# Mutating a nanobody against a PadR regulator domain

The target is the Actinomycetes transcription regulator PadR N-terminal domain-containing protein: MNAKRITAPLLDVLEVLADAFQRDEEPHGWTIMKAIKRSGPTVYGVLERLEEWGWVVGTWEDLPPDENRPRRRFYRLTPNGRVEAAALLAQRRPAAVVAARRSLPGGAV

The starting binder is a nanobody: QVQLQESGGGLVQAGGSLRLSCAASGNIFDIQNLGWYRQAPGKEREFVAAILEGDRTIYADSVKGRFTISRDNAKNTVYLQMNSLKPEDTAVYYCASLLTFYWGQGTQVTVSS

Predicted structure:
């Protein structure tokens, strides 16, 4: 089997999911698309690959039967996905890692 | 929260060695994936090495073969053994928790030619 192909859209999605993990949030597909300004087919194709790799899991919203709206699918990094995303982003996007986190308030004192 | 404290920096001649330490405390998931970055004056911070869950290690190409990252789980301490140091390795070295973006205060490493 071929090695995993790491593309710019894939790294973009991982950044959103890592940032969301830091904030204890689980974005849905529209949130990811808006954040990285990429098409639905591109983003959902990346999410599908990340799910196949076991790095991401999507969970359908559990709506009451009387809710009259489409269910949303929420995404999060799995424990293995967090490790792999940390490795990739540390190497491929070190400026993004630095820019996303500033010194803790206590450290700035 | 995560606290990271670096130590072991200093002045060393080219070809010499130093060992940096990063003492970590906090949530176990936040301290299982730790890395070293460095920043020379006027440059962006750059990745140096990381140690991940299962003691998997990653090195930047510029340090591969010269630096070794390791961990003492009993002490929650990560080490960066730096051998064959070059003037280009001169920088402030930072310990960081990967993905959760906590940083230490940094330790200065100066390599004289």

The target's site spans a helical stretch from Glu15 to Gln22, another region from Arg82 to Ala96, and the loop that follows. Nothing here is measured: all structures and effects on binding are computed.

Residues are numbered sequentially along each chain, without an antibody numbering scheme. Mutated residues are always the binder's, and the residues they touch are the target's. Each mutant is made from, and compared with, the best design so far, called the working design.

## The rim of the site

Is binding worse with tryptophan in place of Arg56, which forms a salt bridge from CDR2 to Glu84, and tyrosine in place of CDR3's Thr100, which grazes Gln22 and target Arg101?

Yes, it is predicted to be worse, and the mutant has no reliable pose. Tryptophan cannot form the salt bridge, though the bulky tyrosine may also be responsible.

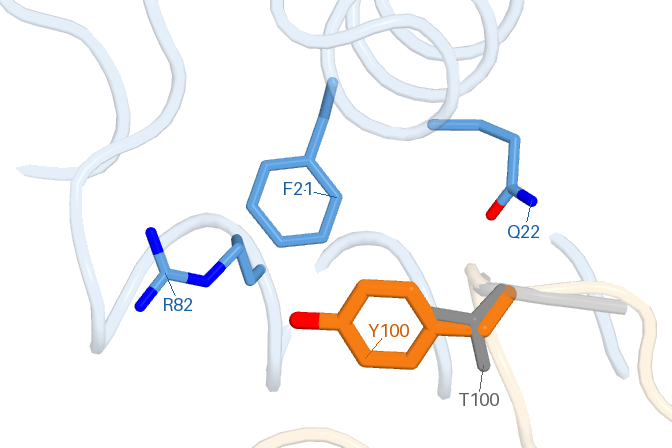
Tyrosine in place of Thr100, laid onto the earlier pose near Phe21, Gln22 and Arg82, with the old side chain gray, the new one orange and the target's residues blue. Throughout, dashed lines are the polar contacts of just the one model drawn; the text goes by what most predictions agree on, which may be fewer bonds.

Should binding hold, rise or fall with tryptophan in place of CDR1's Asn33, which brushes Val83, and aspartate in place of Thr100, beside Gln22?

It is expected to fall. The mutant cannot be placed with confidence, so contacts cannot say whether the added bulk or the added charge matters.

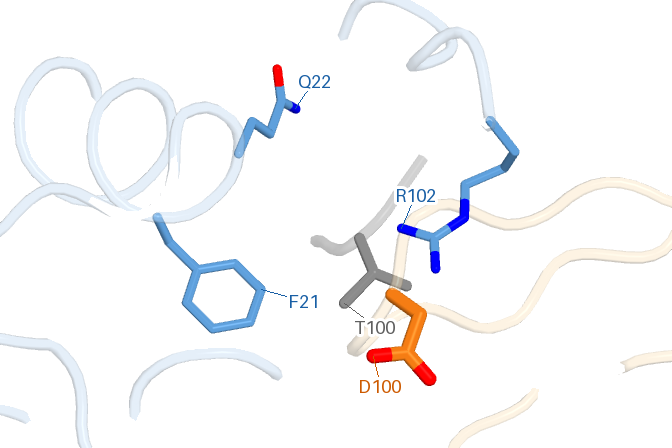
Aspartate in place of Thr100, with target Phe21, Gln22 and Arg102.

## CDR3 and its neighbours

Phe101 rests on Val97 and target Arg101, with a backbone hydrogen bond to the latter, which Tyr102 also skims. What would arginine in place of Phe101 and isoleucine in place of Tyr102 do?

They are predicted to strengthen binding, and both enter the working design. The pose shifts. The new arginine forms a salt bridge with Asp19, lies against Glu15, Ala96 and Val97, and hydrogen-bonds to Val98 backbone to backbone, while the isoleucine meets Ala100. A positive charge plausibly suits this acidic patch, though the mutations arrive together.

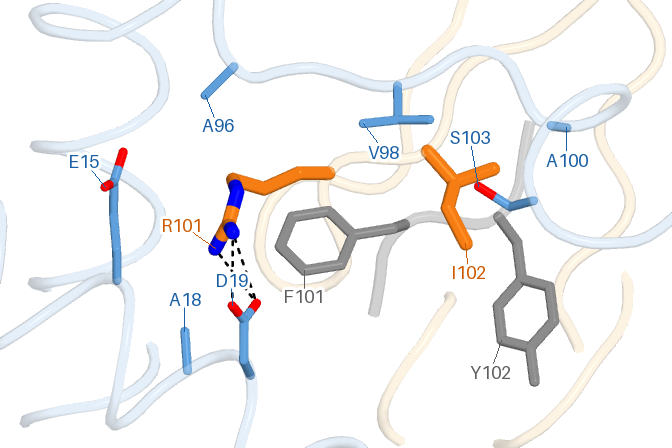
Arginine in place of Phe101 and isoleucine in place of Tyr102, with target Glu15, Asp19, Ala96, Val98 and Ala100.

Does the binder hold on as well with lysine in place of Gln32, which has no lasting target contact, and alanine in place of Thr100, which now leans on Gln22?

Yes, and it is modelled to hold better, so both are carried forward. The lysine makes no steady contact either, and the alanine only grazes Gln22. The contacts do not explain the gain.

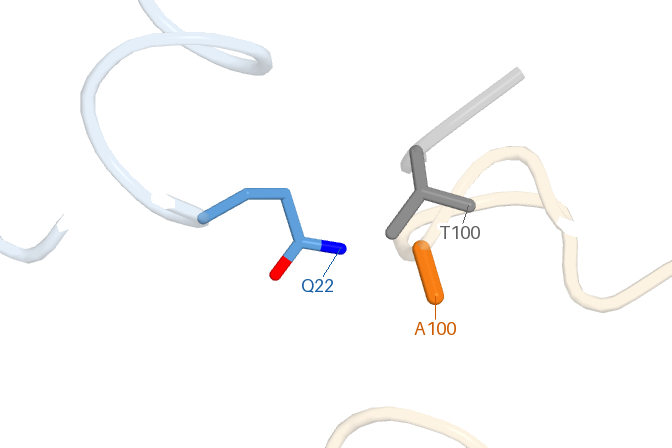
Alanine in place of Thr100, with target Gln22.

Leu99 packs against Phe21 and Arg82, and its backbone hydrogen-bonds to Gln22. Would glycine in place of Leu99 strengthen the grip?

No, the predicted grip weakens. Glycine merely brushes Gln22, and binder Asn33 loses contact with Ala86. Removing the side chain probably leaves a hydrophobic space empty and loosens the loop.

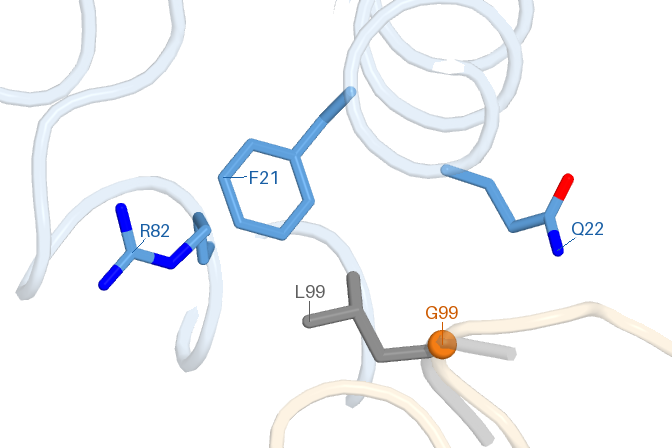
Glycine in place of Leu99, with target Phe21, Gln22 and Arg82.

Is binding worse with valine in place of Leu98, which sits on Ala90, and tryptophan in place of Leu99, against Phe21 and Arg82?

Yes, the computed binding is far worse. Valine touches Ala86 and Ala90, while tryptophan reaches Ala18, Phe21, Gln22, Leu77, Arg82 and Ala86. Wider contact need not mean a better fit: the ring may be too large, or valine too short.

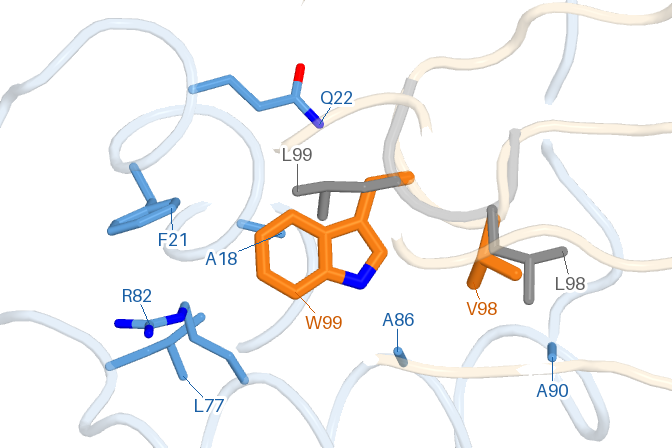
Valine in place of Leu98 and tryptophan in place of Leu99, with the old binder laid onto the new pose near target Phe21, Arg82, Ala86 and Ala90.

In the working design's current model, binder Arg101 hydrogen-bonds to the Ala96 backbone and lies on Val97. Would asparagine in place of Arg101 keep, gain or lose binding?

It is predicted to lose a great deal. The pose shifts, and asparagine rests on target Arg101 instead. A short, neutral side chain seems to lack the reach and charge this spot needs.

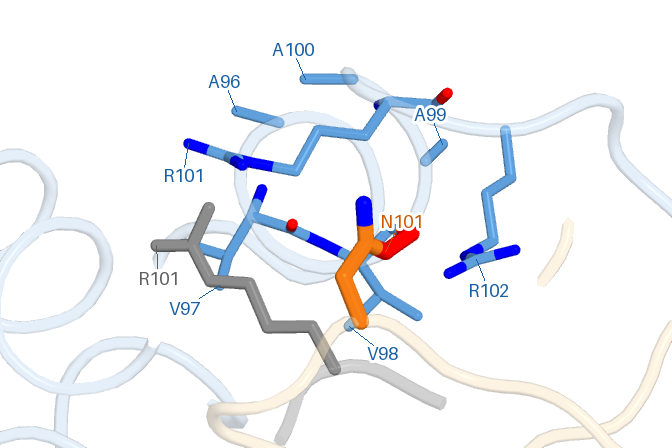
Asparagine in place of Arg101, with the target's stretch from Ala96 to Arg102.

What should we expect of glutamine in place of CDR2's Glu53, which touches Val83, and phenylalanine in place of Arg101, which contacts Ala96 and Val97?

The prediction is much weaker binding. Glutamine still touches Val83. Phenylalanine meets Ala18, Asp19, Val97 and Ala100, but binder Leu99 leaves Phe21. The likelier culprit is the ring, which cannot pair with Asp19's charge.

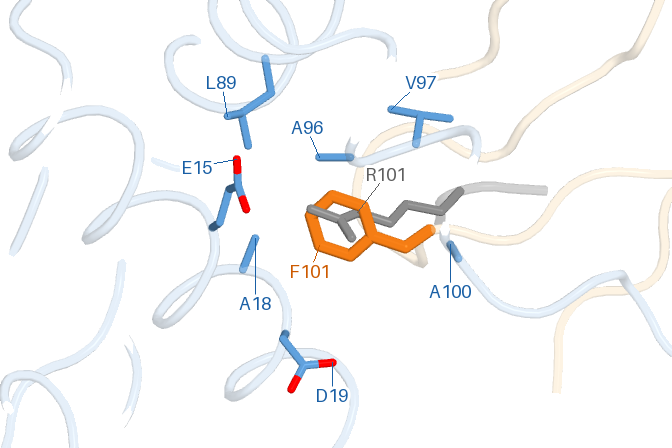
Phenylalanine in place of Arg101, with target Ala18, Asp19, Val97 and Ala100.

## Where CDR1 and CDR3 meet the helices

Does the binder hold on as well with asparagine in place of Asp30, a CDR1 residue in faint contact with Gln22?

Yes, it is predicted to hold better, and this mutant becomes the working design. Asparagine hydrogen-bonds to Gln22, although binder Ile58 loses contact with Ala87. A neutral amide can both donate and accept hydrogen bonds, which may make it a better partner for glutamine.

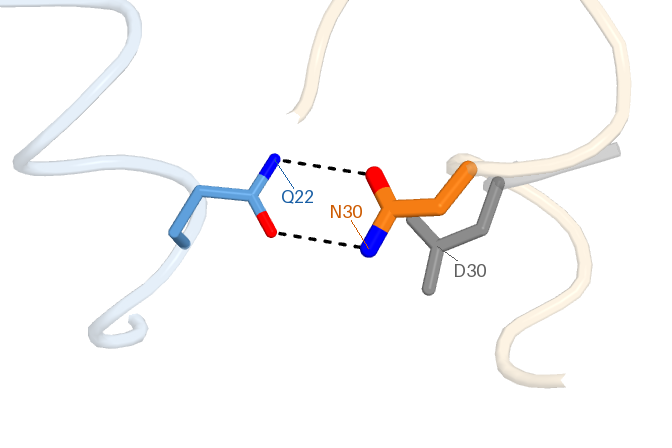
Asparagine in place of Asp30, with target Gln22.

Would the grip tighten with leucine in place of Asn30, the partner of Gln22, and aspartate in place of Leu98, which now covers Ala86 and Ala90?

No, the modelled grip is far weaker, with no dependable pose. Leucine's side chain cannot hydrogen-bond, and aspartate would bring a charge against a nonpolar surface. Either could account for the loss.

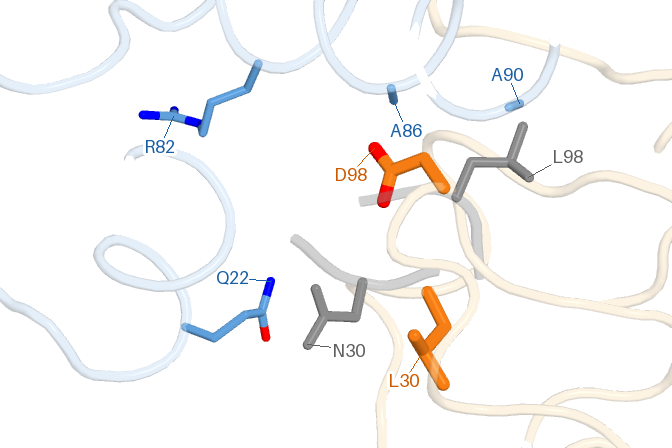
Leucine in place of Asn30 and aspartate in place of Leu98, laid onto the earlier pose near target Gln22, Ala86 and Ala90.

Binder Arg101 now forms salt bridges with Glu15 and Asp19, packs against Leu89 and Val97, and bonds to Val98 through its backbone. Is lysine in place of Arg101 worse?

Yes, predicted binding is much worse. Lysine keeps only Asp19 and Val97, and binder Leu99 slips off Phe21. Charge alone appears insufficient, probably because arginine's broad guanidinium group can engage both acids at once.

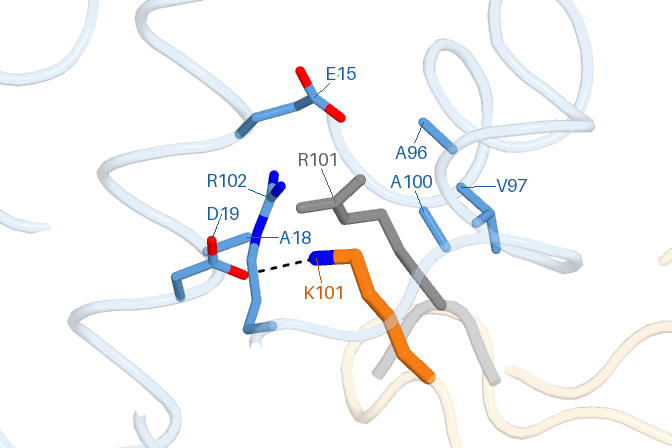
Lysine in place of Arg101, with target Glu15, Asp19 and Val97.

Asn33 now rests on Ala86. Does threonine in place of Asn33 keep, gain or lose binding?

It is expected to lose heavily, and no trustworthy pose emerges. The position may depend on asparagine's particular shape or amide group, but one packing contact does not explain so large an effect.

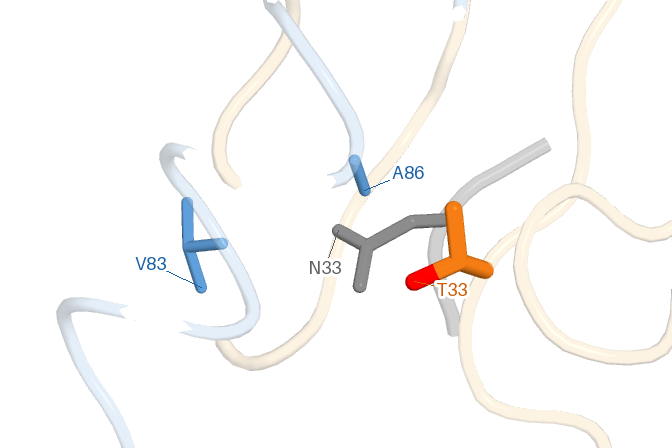
Threonine in place of Asn33, with target Val83 and Ala86.

## The helix face around Val83 and Ala86

What would follow from glycine in place of Arg56, the salt-bridge partner of Glu84, and valine in place of Leu98, over Ala86 and Ala90?

Binding is predicted to weaken sharply, and the placement becomes uncertain. Glycine removes the charge pair and valine shortens a hydrophobic contact. Both positions also feature in earlier losses, but neither is mutated alone.

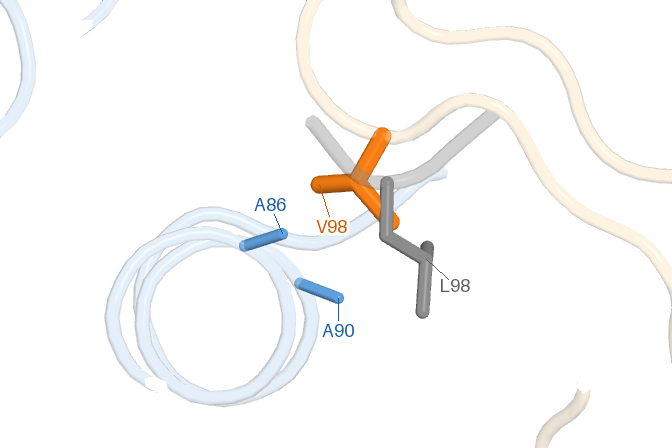
Valine in place of Leu98, with target Ala86 and Ala90.

Does the binder hold on as well with histidine in place of Leu52, which lies on Val83 and Ala87, and isoleucine in place of Leu98, on Ala86 and Ala90?

No, its computed hold is far poorer, with no convincing pose. Histidine brings polarity to a nonpolar patch, and isoleucine branches closer to the backbone than leucine. Either might spoil the fit.

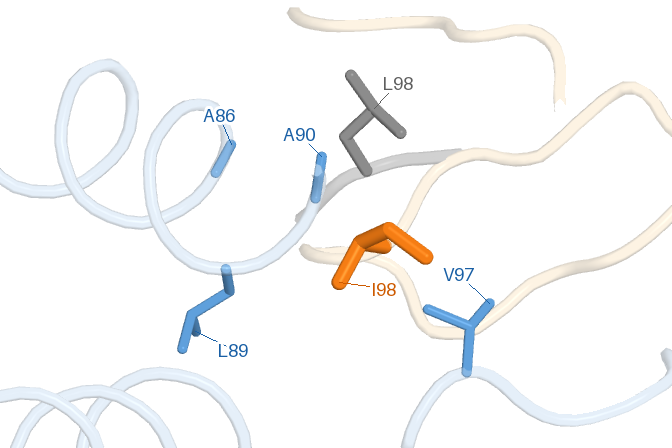
Isoleucine in place of Leu98, laid onto the earlier pose near target Ala86, Leu89, Ala90 and Val97.

Would the grip improve with aspartate in place of Glu53, next to Val83, and tyrosine in place of Leu99, against Phe21 and Arg82?

No, it is predicted to weaken greatly. Aspartate scarcely reaches Val83. Tyrosine contacts Ala18, Gln22, Arg82 and Ala86, and hydrogen-bonds to Gln22 and the Arg82 backbone, but misses Phe21. Binder Asn33 and Arg101 also lose packing on Ala86 and Glu15, suggesting that the large ring disturbs its neighbours.

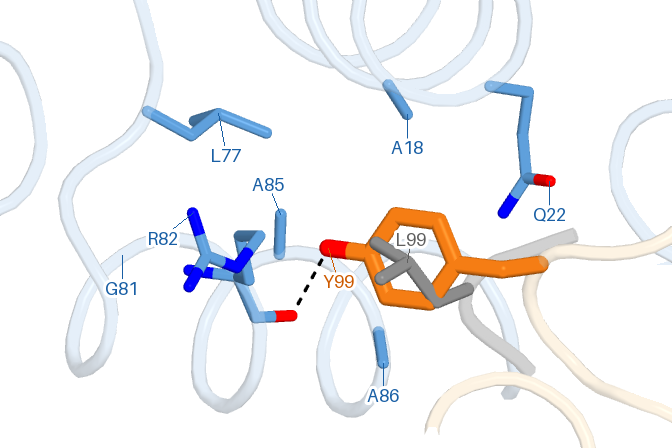
Tyrosine in place of Leu99, with target Ala18, Gln22, Arg82 and Ala86.

## The surface from Glu15 to Gln22

Is binding worse with serine in place of Phe29, which packs on Phe21 and Arg82, and phenylalanine in place of Arg101, which bridges Glu15 and Asp19?

Yes, it is modelled as far worse. Serine keeps only Phe21, while phenylalanine lies on Ala18, Val97 and Ala100 without salt bridges. Lost aromatic packing and lost charge may both contribute.

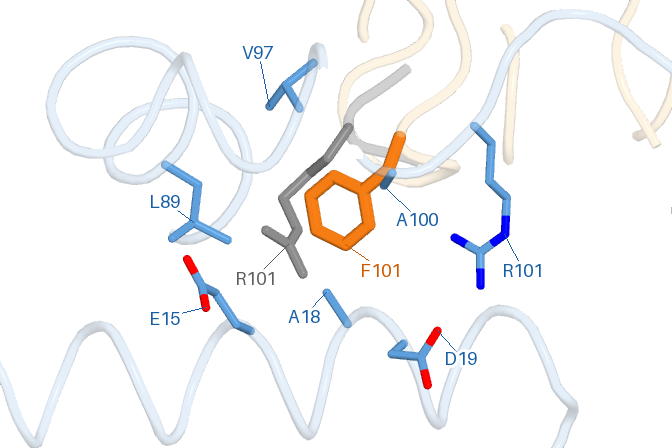
Phenylalanine in place of Arg101, with target Glu15, Ala18, Asp19, Val97 and Ala100.

Should binding hold, rise or fall with tyrosine in place of binder Ala100, which skims Gln22, and leucine in place of Arg101, the partner of both acids?

A steep fall is predicted. The pose shifts, with tyrosine on Phe21 and Gln22 and leucine on Val97 and target Ala100. Both salt bridges disappear, as does the hydrogen bond from binder Asn30, and the new packing apparently cannot compensate.

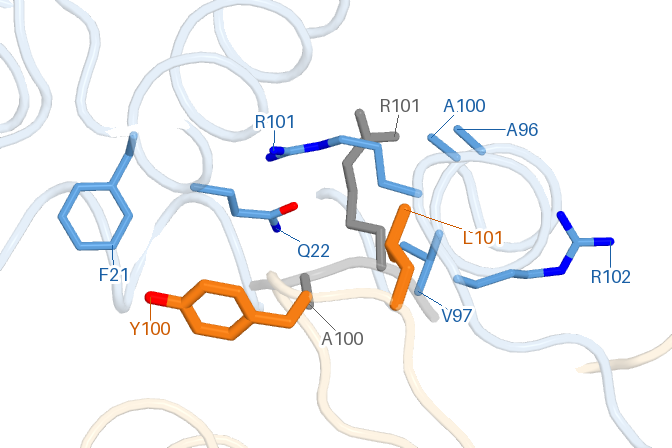
Tyrosine in place of Ala100 and leucine in place of Arg101, with target Phe21, Gln22, Val97 and Ala100.

What would histidine in place of Leu99, against Phe21 and Arg82, and serine in place of Ala100, at the edge of Gln22, do to binding?

They are expected to weaken it severely, leaving no credible pose. Both add polarity. Histidine is the stronger suspect, since it replaces the more extensive hydrophobic contact.

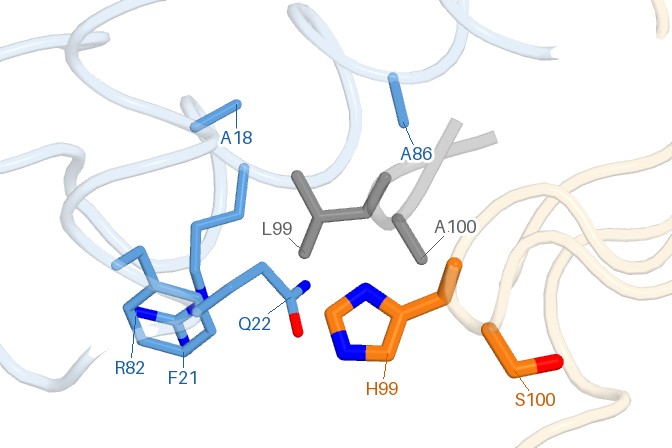
Histidine in place of Leu99 and serine in place of Ala100, with target Phe21, Gln22, Arg82 and Ala86.

Does the binder hold on as well with phenylalanine in place of Leu99, beside Phe21 and Arg82, and glutamate in place of Arg101, facing Glu15 and Asp19?

No, the predicted hold is far weaker, and the pose is unresolved. Glutamate would probably be repelled by both acids, and the ring at position 99 may add crowding.

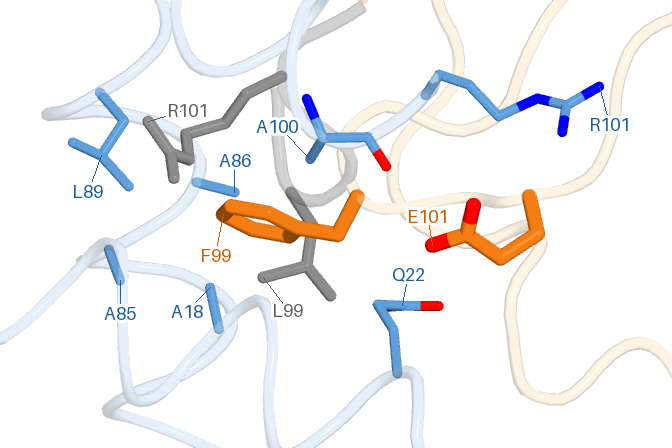
Phenylalanine in place of Leu99 and glutamate in place of Arg101, with target Ala18, Gln22, Ala86 and Leu89.

## What this target wants

The best design carries Asn30, Lys32, Ala100, Arg101 and Ile102. It has a confidently modelled interface and is predicted to bind far better than the start: QVQLQESGGGLVQAGGSLRLSCAASGNIFNIKNLGWYRQAPGKEREFVAAILEGDRTIYADSVKGRFTISRDNAKNTVYLQMNSLKPEDTAVYYCASLLARIWGQGTQVTVSS

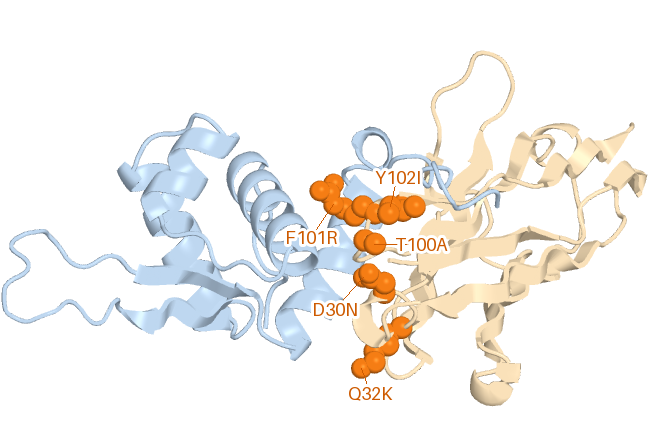
The whole final complex, with the target pale blue, the binder pale orange and the side chains that differ from the start as orange spheres.

The predictions favor arginine at binder position 101, where it pairs with target Glu15 and Asp19. Even lysine falls well short. They also favor an amide at position 30 for Gln22, asparagine at 33 over Ala86, and leucine at 99 against Phe21 and Arg82.

Evidence from paired mutations is less direct, but supports keeping the binder's Leu52 and Leu98 on the target's valine- and alanine-rich helix face, Phe29 on Phe21, Arg56 opposite Glu84, and a small residue at 100. The binder's framework completes the modelled interface without being tested: Tyr37 and Phe47 meet target Ala90, and Trp103 lies along the loop from Val97 to Ala100.

The predictions argue against glycine or rings at 99, any tested substitute for Arg101, and polar or differently branched residues at the leucine contacts. Bulkier side chains can touch more of this target while giving weaker predicted binding.